Fitting a nanobody to a TNase-like domain

A tyrosine offers both its aromatic ring and its backbone to a binder at a strand-rich site on this target, a TNase-like domain-containing protein from Gammaproteobacteria. All structures and binding effects described here are computed predictions, not experimental findings.

Target sequence: MLDGDTIEVLQDKKPVRIRLANIDAPEKKQAFGRWSTNQLKGLVAALPVTVTYTQTDRYGRIIGRVFTANGTEANRFMVQSGAAWVYDKYNSDNSLPALQRAAQEQKRGLWADSQPVPPWEWRHSK

Starting nanobody: EVQLVESGGGLVQPGGSLRLSCAASGRTSSLAIMAWFRQAPGQEREFVAGINLLGGSTLYADSVRGRFTNSRDNSKNTLYLQMNSLRAEDTAVYYCAAARAGRIVPRIRPEFYDYWGQGTLVTVSS

Computed backbone of the complex, before any changes:
């Protein structure tokens, strides 16, 4: 586990890094960063997952959608629970904005903060 | 132990429509992805459309977006491809393919699909 939008999975006994598509989680040192990571870890740890993808990023990471055995998509779970932001510029899942709005209305996770800072803005302010 | 059987191919005029079916049998609960690929003479197999069985999301090749519709009937384990506004360049053998859950699946790459049908020929000719 690297952070709230990146995991490692084994493929042929070798670790492969997966960047969760469509979302951007708080950075490790950002508010809610460790909490976000723990939410993803709790969902996917110690269980086989299915990863689907069409692209890799410029660092060679798979940009993928991650599913648990019972059909929960981790990418959607992270938005729905308030553990990550929808990455609007590159989002290919039109259902995610509604999930983000519901999480905001219910003040879930990071939305309990009265002034949440998007990870891409936080990274810029460093 | 999954068997895939395609049907519905044939000869059609440009602008016409066809509906392909892919019936899956065997251990279908182990599947995560079902998709259609096609292969024209002298060319490599190309991804056409697919559906994630775990979350229901669909993916279309750009060349068919807006013309083809992928759907499924879970109670019958059947994947459908509705092909409208057919063009001569759609002429190919169409294959149904499936990938098992618990893996990393690059959705458009045929070598990562575990099960394949025999193919059904679609000819678009005036």
């Amino acid at each position: 586990m690297l952070d709230g939008d990146t995991i490692e999975v084994l493929q042929d006994k070798k670790p492969v890094r997966i960047r969760l598509a469509n979302i951007d989680a708080p950075e490790k040192k950002q508010a809610f960063g460790r909490w976000s990571t723990n939410q993803l870890k709790g969902l996917v740890a110690a269980l086989p997952v299915t990863v689907t993808y069409t692209q890799t990023d410029r660092y060679g990471r798979i940009i993928g959608r991650v599913f648990t055995a019972n059909g929960t998509e981790a990418n959607r779970f992270m938005v729905q629970s308030g553990a990550a932001w929808v990455y609007d510029k590159y989002n290919s899942d039109n259902s995610l904005p509604a999930l983000q709005r519901a999480a905001q209305e219910q003040k879930r996770g990071l939305w309990a903060d009265s002034q949440p800072v998007p990870p891409w803005e936080w990274r810029h302010s460093k | 132990e999954v068997q895939l059987v395609e049907s519905g191919g044939g000869l059609v005029q440009p602008g016409g429509s066809l509906r392909l079916s892919c019936a899956a049998s065997g251990r279908t609960s182990s599947l995560a992805i079902m998709a259609w690929f096609r292969q024209a003479p002298g060319q490599e197999r190309e991804f056409v459309a697919g559906i994630n069985l775990l979350g229901g999301s669909t993916l279309y090749a750009d060349s068919v977006r807006g013309r083809f519709t992928n759907s499924r009937d879970n109670s019958k384990n059947t994947l459908y491809l509705q092909m409208n506004s057919l063009r001569a360049e759609d002429t190919a053998v169409y294959y149904c393919a499936a990938a098992r859950a618990g893996r990393i699946v690059p959705r458009i790459r045929p070598e990562f699909y575990d099960y394949w049908g025999q193919g059904t020929l679609v000819t678009v000719s005036s």

Numbering is sequential along each chain, with no antibody scheme. At the start, the binder's CDR3 loop pairs like an extra strand with target Val51 and Tyr53, through the backbones of Arg103, Val105 and Arg107. Binder Ile104 rests on a largely hydrophobic patch, Ile33 in CDR1 meets target Thr52, and CDR2 lies by target Arg65 and Phe67. Each round modifies the parent, the best design so far, and is judged against it. Substitutions are always in the binder.

What does Gly102Asp do in CDR3?

Prediction: Binding is expected to stay about the same. Aspartate keeps glycine's backbone hydrogen bond to target Thr50 and adds packing against target Pro48. There appears to be room for a side chain, but this one brings no clear benefit and is not kept.

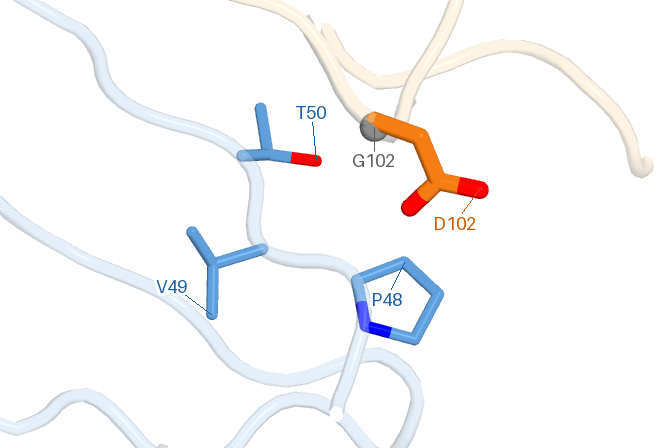
Gly102Asp, with the old residue in gray, the new one in orange, and target Pro48, Val49 and Thr50 in blue. Dashes in these pictures mark polar contacts in a single prediction; only those that persist from model to model count as bonds in the text.

How do Ala32Thr, Ile104Trp and Val105Tyr fare together?

Prediction: They are predicted to weaken binding greatly, and the variant cannot be placed reliably. In the parent, Ile104 nestles among target Val9, Gln11, Val16, Val51 and Tyr53. Tryptophan may be too bulky there, though either accompanying substitution could also be responsible.

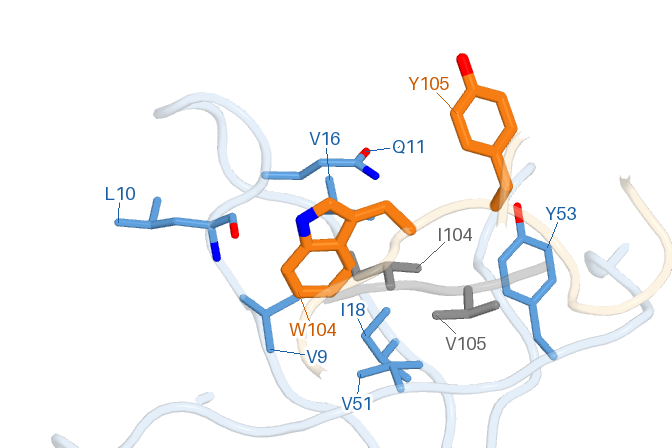
Ile104Trp and Val105Tyr, overlaid on the parent's pose, near target Val9, Val16, Val51 and Tyr53.

What about Gly102Ser with Ile104Asn?

Prediction: Modelled binding weakens sharply, with no dependable bound arrangement. A polar amide is plausibly a poor replacement for isoleucine among the target's valines, but its effect cannot be separated from the serine's.

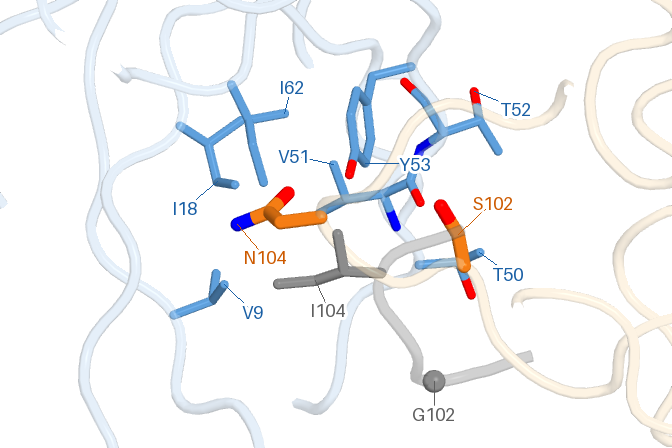
Ile104Asn and Gly102Ser, overlaid on the parent's pose, near target Val9, Thr50, Val51 and Tyr53.

Do Leu59Asp and Pro106Ala make a difference?

Prediction: Computed binding is essentially unchanged, so the parent stays. Leu59 only grazes target Thr54, and aspartate finds no lasting partner. Alanine rests against target Tyr53 as proline does. Binder Leu54 and Arg107 lose their packing, at no evident net cost.

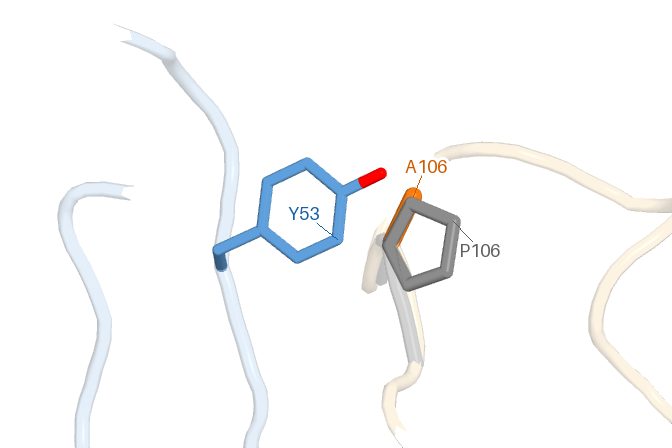
Pro106Ala beside target Tyr53.

What follows from Ala32Asn, Gly102Gln and Arg107Tyr?

Prediction: The trio is predicted to weaken binding severely. In the parent, Ala32 and Gly102 lie by target Thr50, while Arg107 engages target Thr52 and Tyr53. The variant gives no trustworthy complex, so contacts cannot reveal the cause.

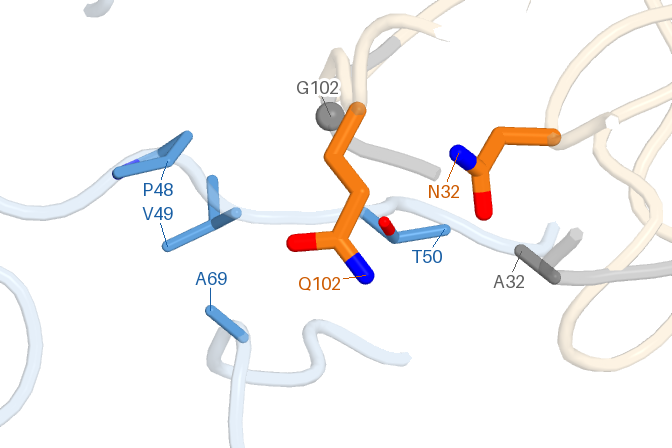
Gly102Gln and Ala32Asn with target Pro48, Val49, Thr50 and Ala69.

How does CDR3 respond to Gly102Met, Arg103Lys and Pro106Asn?

Prediction: This combination is predicted to strengthen binding, and it becomes the parent. Methionine retains the backbone bond to target Thr50 and reaches target Pro48, Val49 and Ala69. Lys103 preserves the pairing with target Val51, and Asn106 still leans on target Tyr53. Covering a nonpolar patch with methionine is a likely explanation, although none of the three is tested alone.

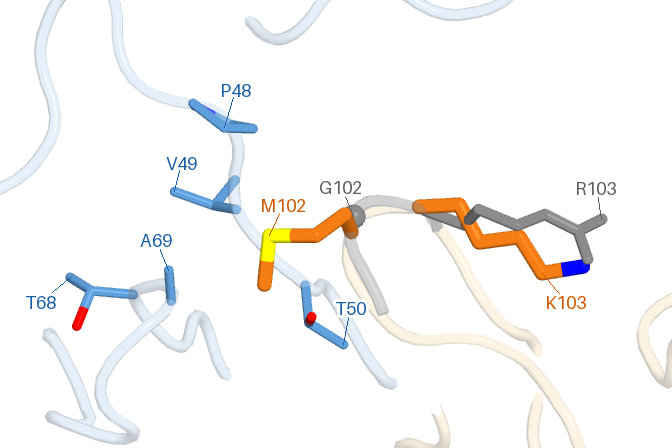
Gly102Met and Arg103Lys with target Pro48, Val49, Thr50 and Ala69.

What happens with Ile104Leu and Ile108Pro?

Prediction: Binding is expected to weaken greatly, and no reliable placement emerges. Leucine branches differently from isoleucine and may fit less well around target Val9 and Val51. Ile108 only skims target Thr54, but proline there could distort the neighbouring paired backbone. Either or both may matter.

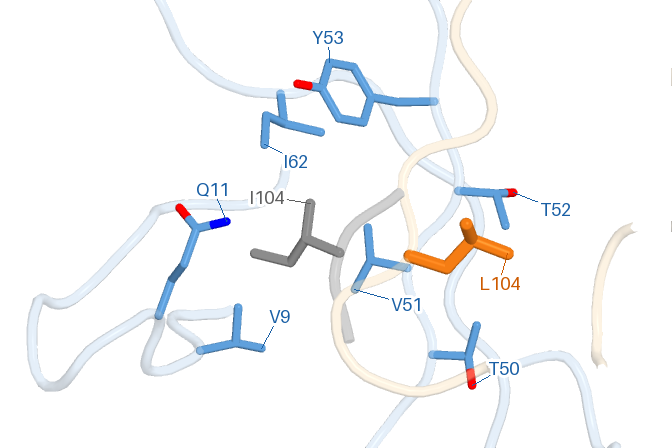
Ile104Leu, overlaid on the parent's pose, near target Val9, Gln11, Val51 and Tyr53.

What does Arg107Ile do alone?

Prediction: Modelled binding holds level, and arginine stays. Isoleucine keeps the backbone bond to target Tyr53 and the packing on Thr52, adding contact with target Thr54. The positive charge therefore seems dispensable.

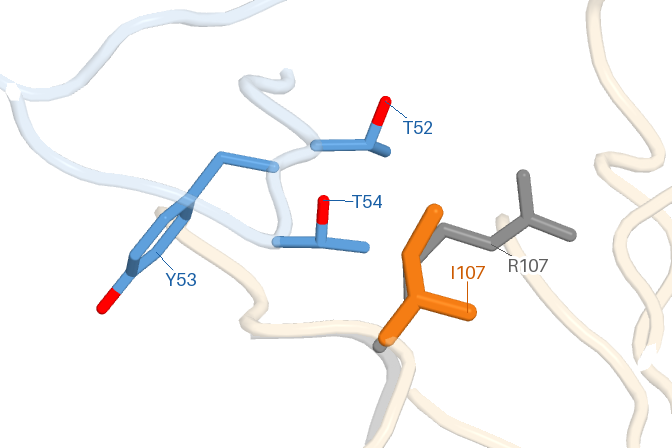
Arg107Ile alongside target Thr52, Tyr53 and Thr54.

And Asn106Phe alone?

Prediction: It is predicted to weaken binding drastically. Asparagine's contact with target Tyr53 gives way to a complex too uncertain to interpret. Since proline, alanine and asparagine all fit here, the phenyl ring is probably too large.

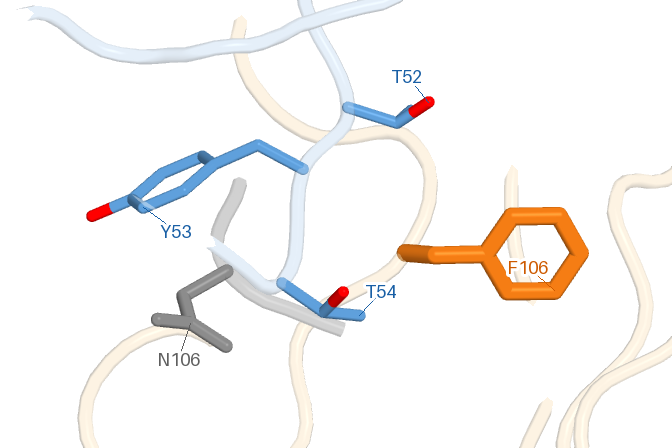
Asn106Phe, overlaid on the parent's pose, near target Thr52, Tyr53 and Thr54.

Where do Ser57Arg, Ile104Met and Arg107Lys lead?

Prediction: Together they weaken computed binding. Arg57 gains a salt bridge to target Asp93 and a hydrogen bond to target Ser95, but approaches the target's positive Arg65 and Arg76. Lys107 also sits near Arg65. Met104 gains target Ile62 while losing target Val9 and Tyr53. Charge repulsion and altered packing may both contribute.

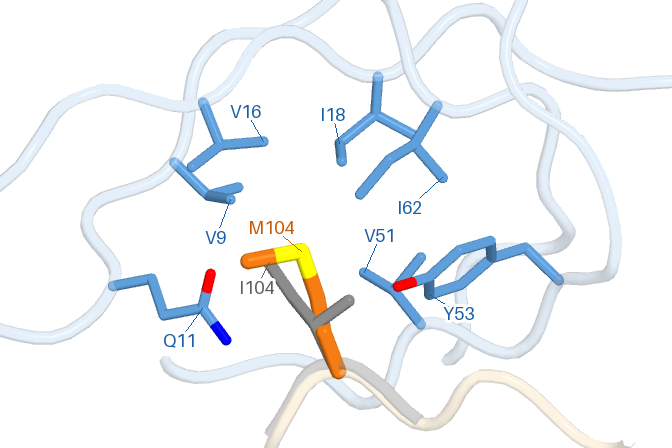
Ile104Met among target Val9, Gln11, Val16, Val51, Tyr53 and Ile62.

How does CDR1 take Ile33Phe?

Prediction: Much weaker binding is predicted. Isoleucine presses against target Thr52, whereas phenylalanine holds no consistent contact. A new contact between binder Arg107 and target Thr54 does not compensate. The space probably suits a compact branched side chain better than a ring.

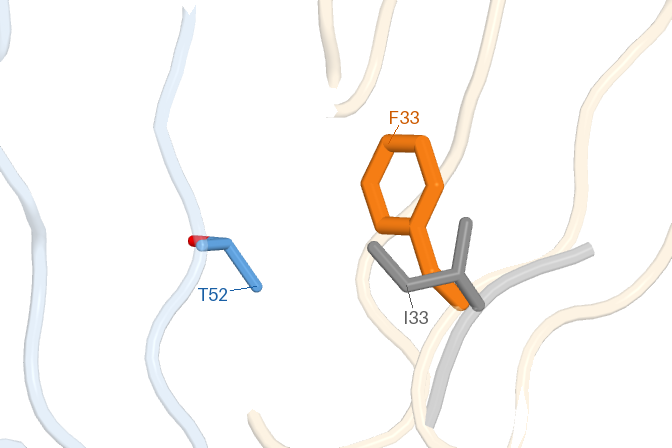
Ile33Phe with target Thr52.

What comes of pairing Leu54Ala with Arg107Tyr?

Prediction: The pair is predicted to weaken binding. Alanine gives up leucine's packing on target Thr50 and Phe67, touching target Gly71 instead. Tyrosine maintains arginine's contacts with target Thr52 and Tyr53, so losing leucine's hydrophobic surface is the likelier cause.

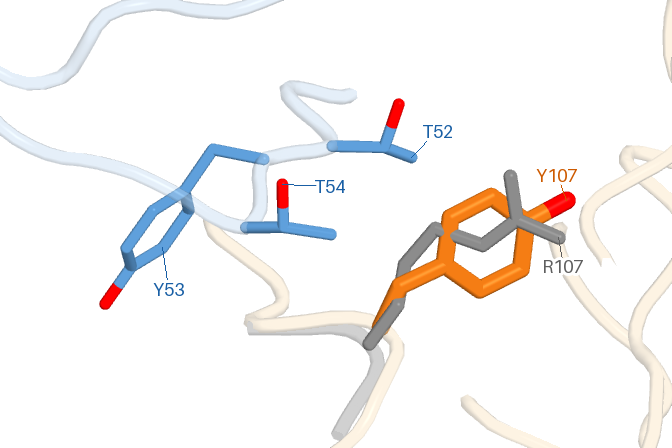
Arg107Tyr alongside target Thr52, Tyr53 and Thr54.

Does Arg107Trp shift the balance?

Prediction: Expected binding is about the same, and the parent is retained. Tryptophan spreads across target Thr52, Tyr53 and Thr54 while keeping the backbone bond to Tyr53. As with isoleucine here, extra contact does not translate into a gain.

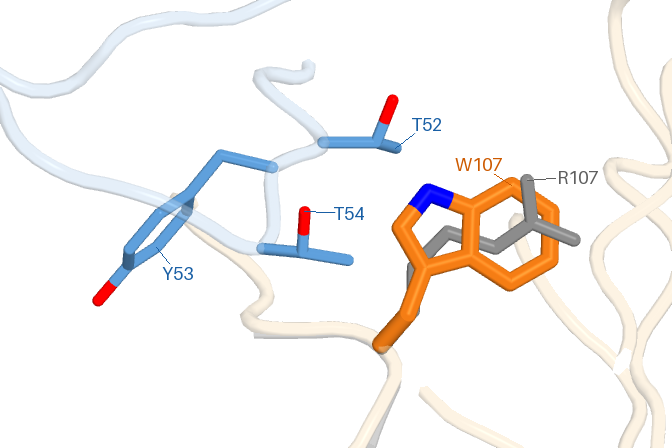
Arg107Trp alongside target Thr52, Tyr53 and Thr54.

What is the effect of Gly55Glu in CDR2?

Prediction: It is predicted to strengthen binding and is carried forward. Glycine scarcely reaches target Phe67, whereas glutamate lies against both Phe67 and target Arg65 and forms a salt bridge with the arginine. This lone substitution earns the credit, probably by combining complementary charge with added packing.

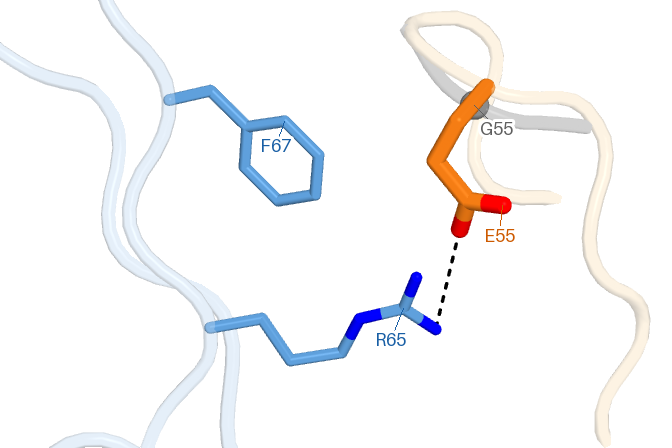
Gly55Glu with target Arg65 and Phe67.

How do Ala32Leu and Asn52Gln compare with this parent?

Prediction: They weaken modelled binding greatly. Leu32 packs against target Thr50 and Gln52 against target Phe67, but binder Leu54 loses its hold on those same residues. Binder Lys103 also loses a backbone bond to target Val49, and Arg107 nears target Arg65. The larger side chains may be displacing useful neighbours.

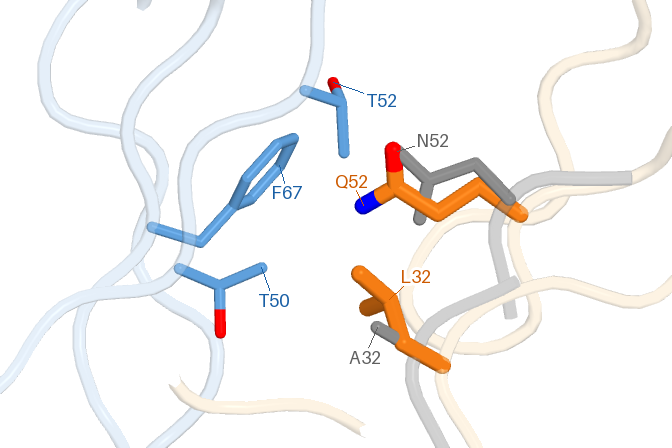
Asn52Gln and Ala32Leu with target Thr50, Thr52 and Phe67.

What does Val105Thr change?

Prediction: Computed binding hardly moves, and valine stays. Threonine makes the same backbone bonds to target Val51 and Tyr53, though the bond between binder Lys103 and target Val49 disappears. Both side chains are beta-branched and suit strands, which may explain the tolerance.

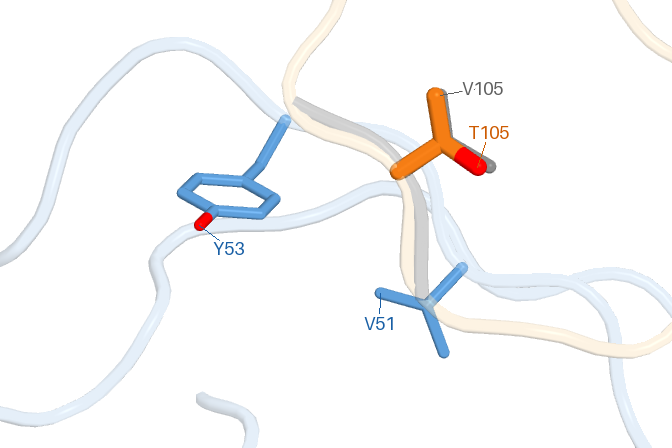
Val105Thr with target Val51 and Tyr53.

What results from Ala101Lys plus Met102Leu?

Prediction: Binding is expected to strengthen, and both join the parent. Lysine, like alanine, only brushes target Thr50. Leucine keeps methionine's packing on target Pro48, Val49 and Ala69, along with the backbone bond to Thr50. These unchanged contacts do not explain the gain.

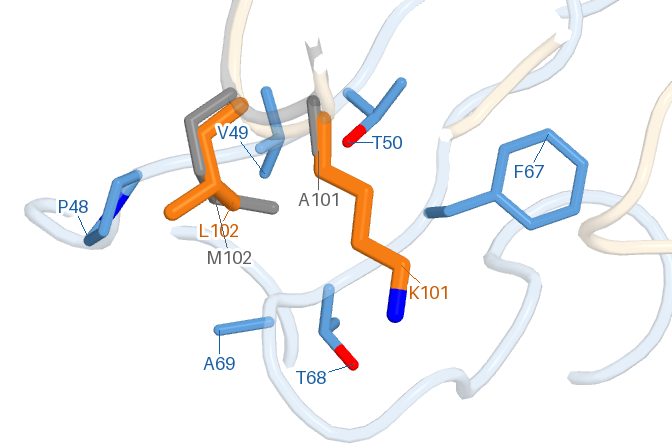
Met102Leu and Ala101Lys with target Pro48, Val49, Thr50 and Ala69.

How do Ala32Asn, Leu54Asn and Lys101His play out?

Prediction: The set is predicted to weaken binding sharply. Asn54 trades leucine's packing on target Thr50 and Phe67 for a hydrogen bond to the backbone of target Gly71. Asn32 now presses on Thr50, while His101 remains peripheral. Binder Asn52 loses a hydrogen bond to target Thr52, and Glu55 its packing on target Arg65. Disruption of CDR2's fit is a plausible cause, though no single substitution can be blamed.

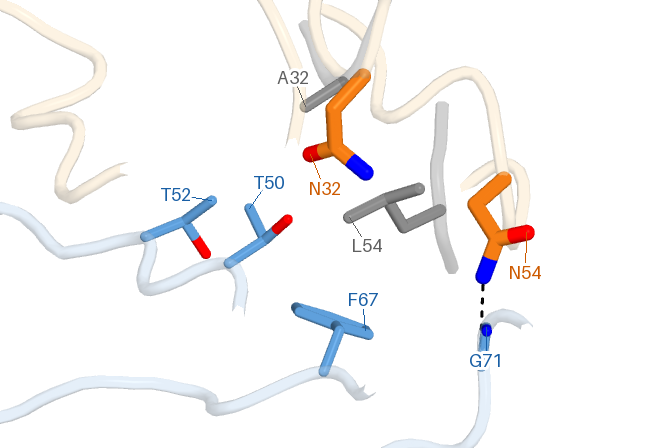
Leu54Asn and Ala32Asn with target Thr50, Thr52, Phe67 and Gly71.

The best design overall carries Gly55Glu, Ala101Lys, Gly102Leu, Arg103Lys and Pro106Asn. It is predicted to bind far more strongly than the start, with a confidently modelled interface.

Final nanobody: EVQLVESGGGLVQPGGSLRLSCAASGRTSSLAIMAWFRQAPGQEREFVAGINLLEGSTLYADSVRGRFTNSRDNSKNTLYLQMNSLRAEDTAVYYCAAARKLKIVNRIRPEFYDYWGQGTLVTVSS

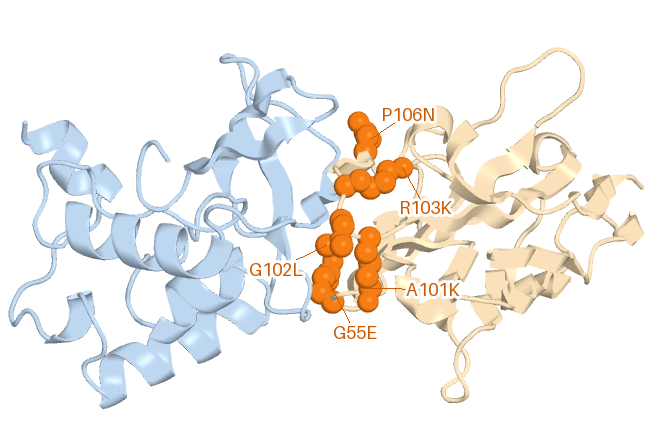
The whole final complex, with the target in pale blue, the binder in pale orange, and side chains that differ from the start as orange spheres.

For this target, the predictions favor a CDR3 backbone that pairs with target Val49, Val51 and Tyr53 through binder positions 103, 105 and 107. Their side chains have some freedom: lysine or arginine at 103, valine or threonine at 105, and arginine, isoleucine or tryptophan at 107. The favored designs place leucine or methionine at 102, over target Pro48, Val49 and Ala69, and keep isoleucine at 104. Every replacement of Ile104 comes with weaker predicted binding, though always alongside other substitutions.

In the other loops, the predictions favor Ile33 and Asn52 against target Thr52, hydrophobic Leu54 across target Thr50 and Phe67, and glutamate at 55 facing target Arg65. They argue most directly against phenylalanine at binder positions 33 and 106, where compact residues fit. Less certainly, because the evidence comes from combined substitutions, they also disfavor enlarging Ala32, making position 54 small or polar, putting proline at 108, and bringing more positive charge near target Arg65.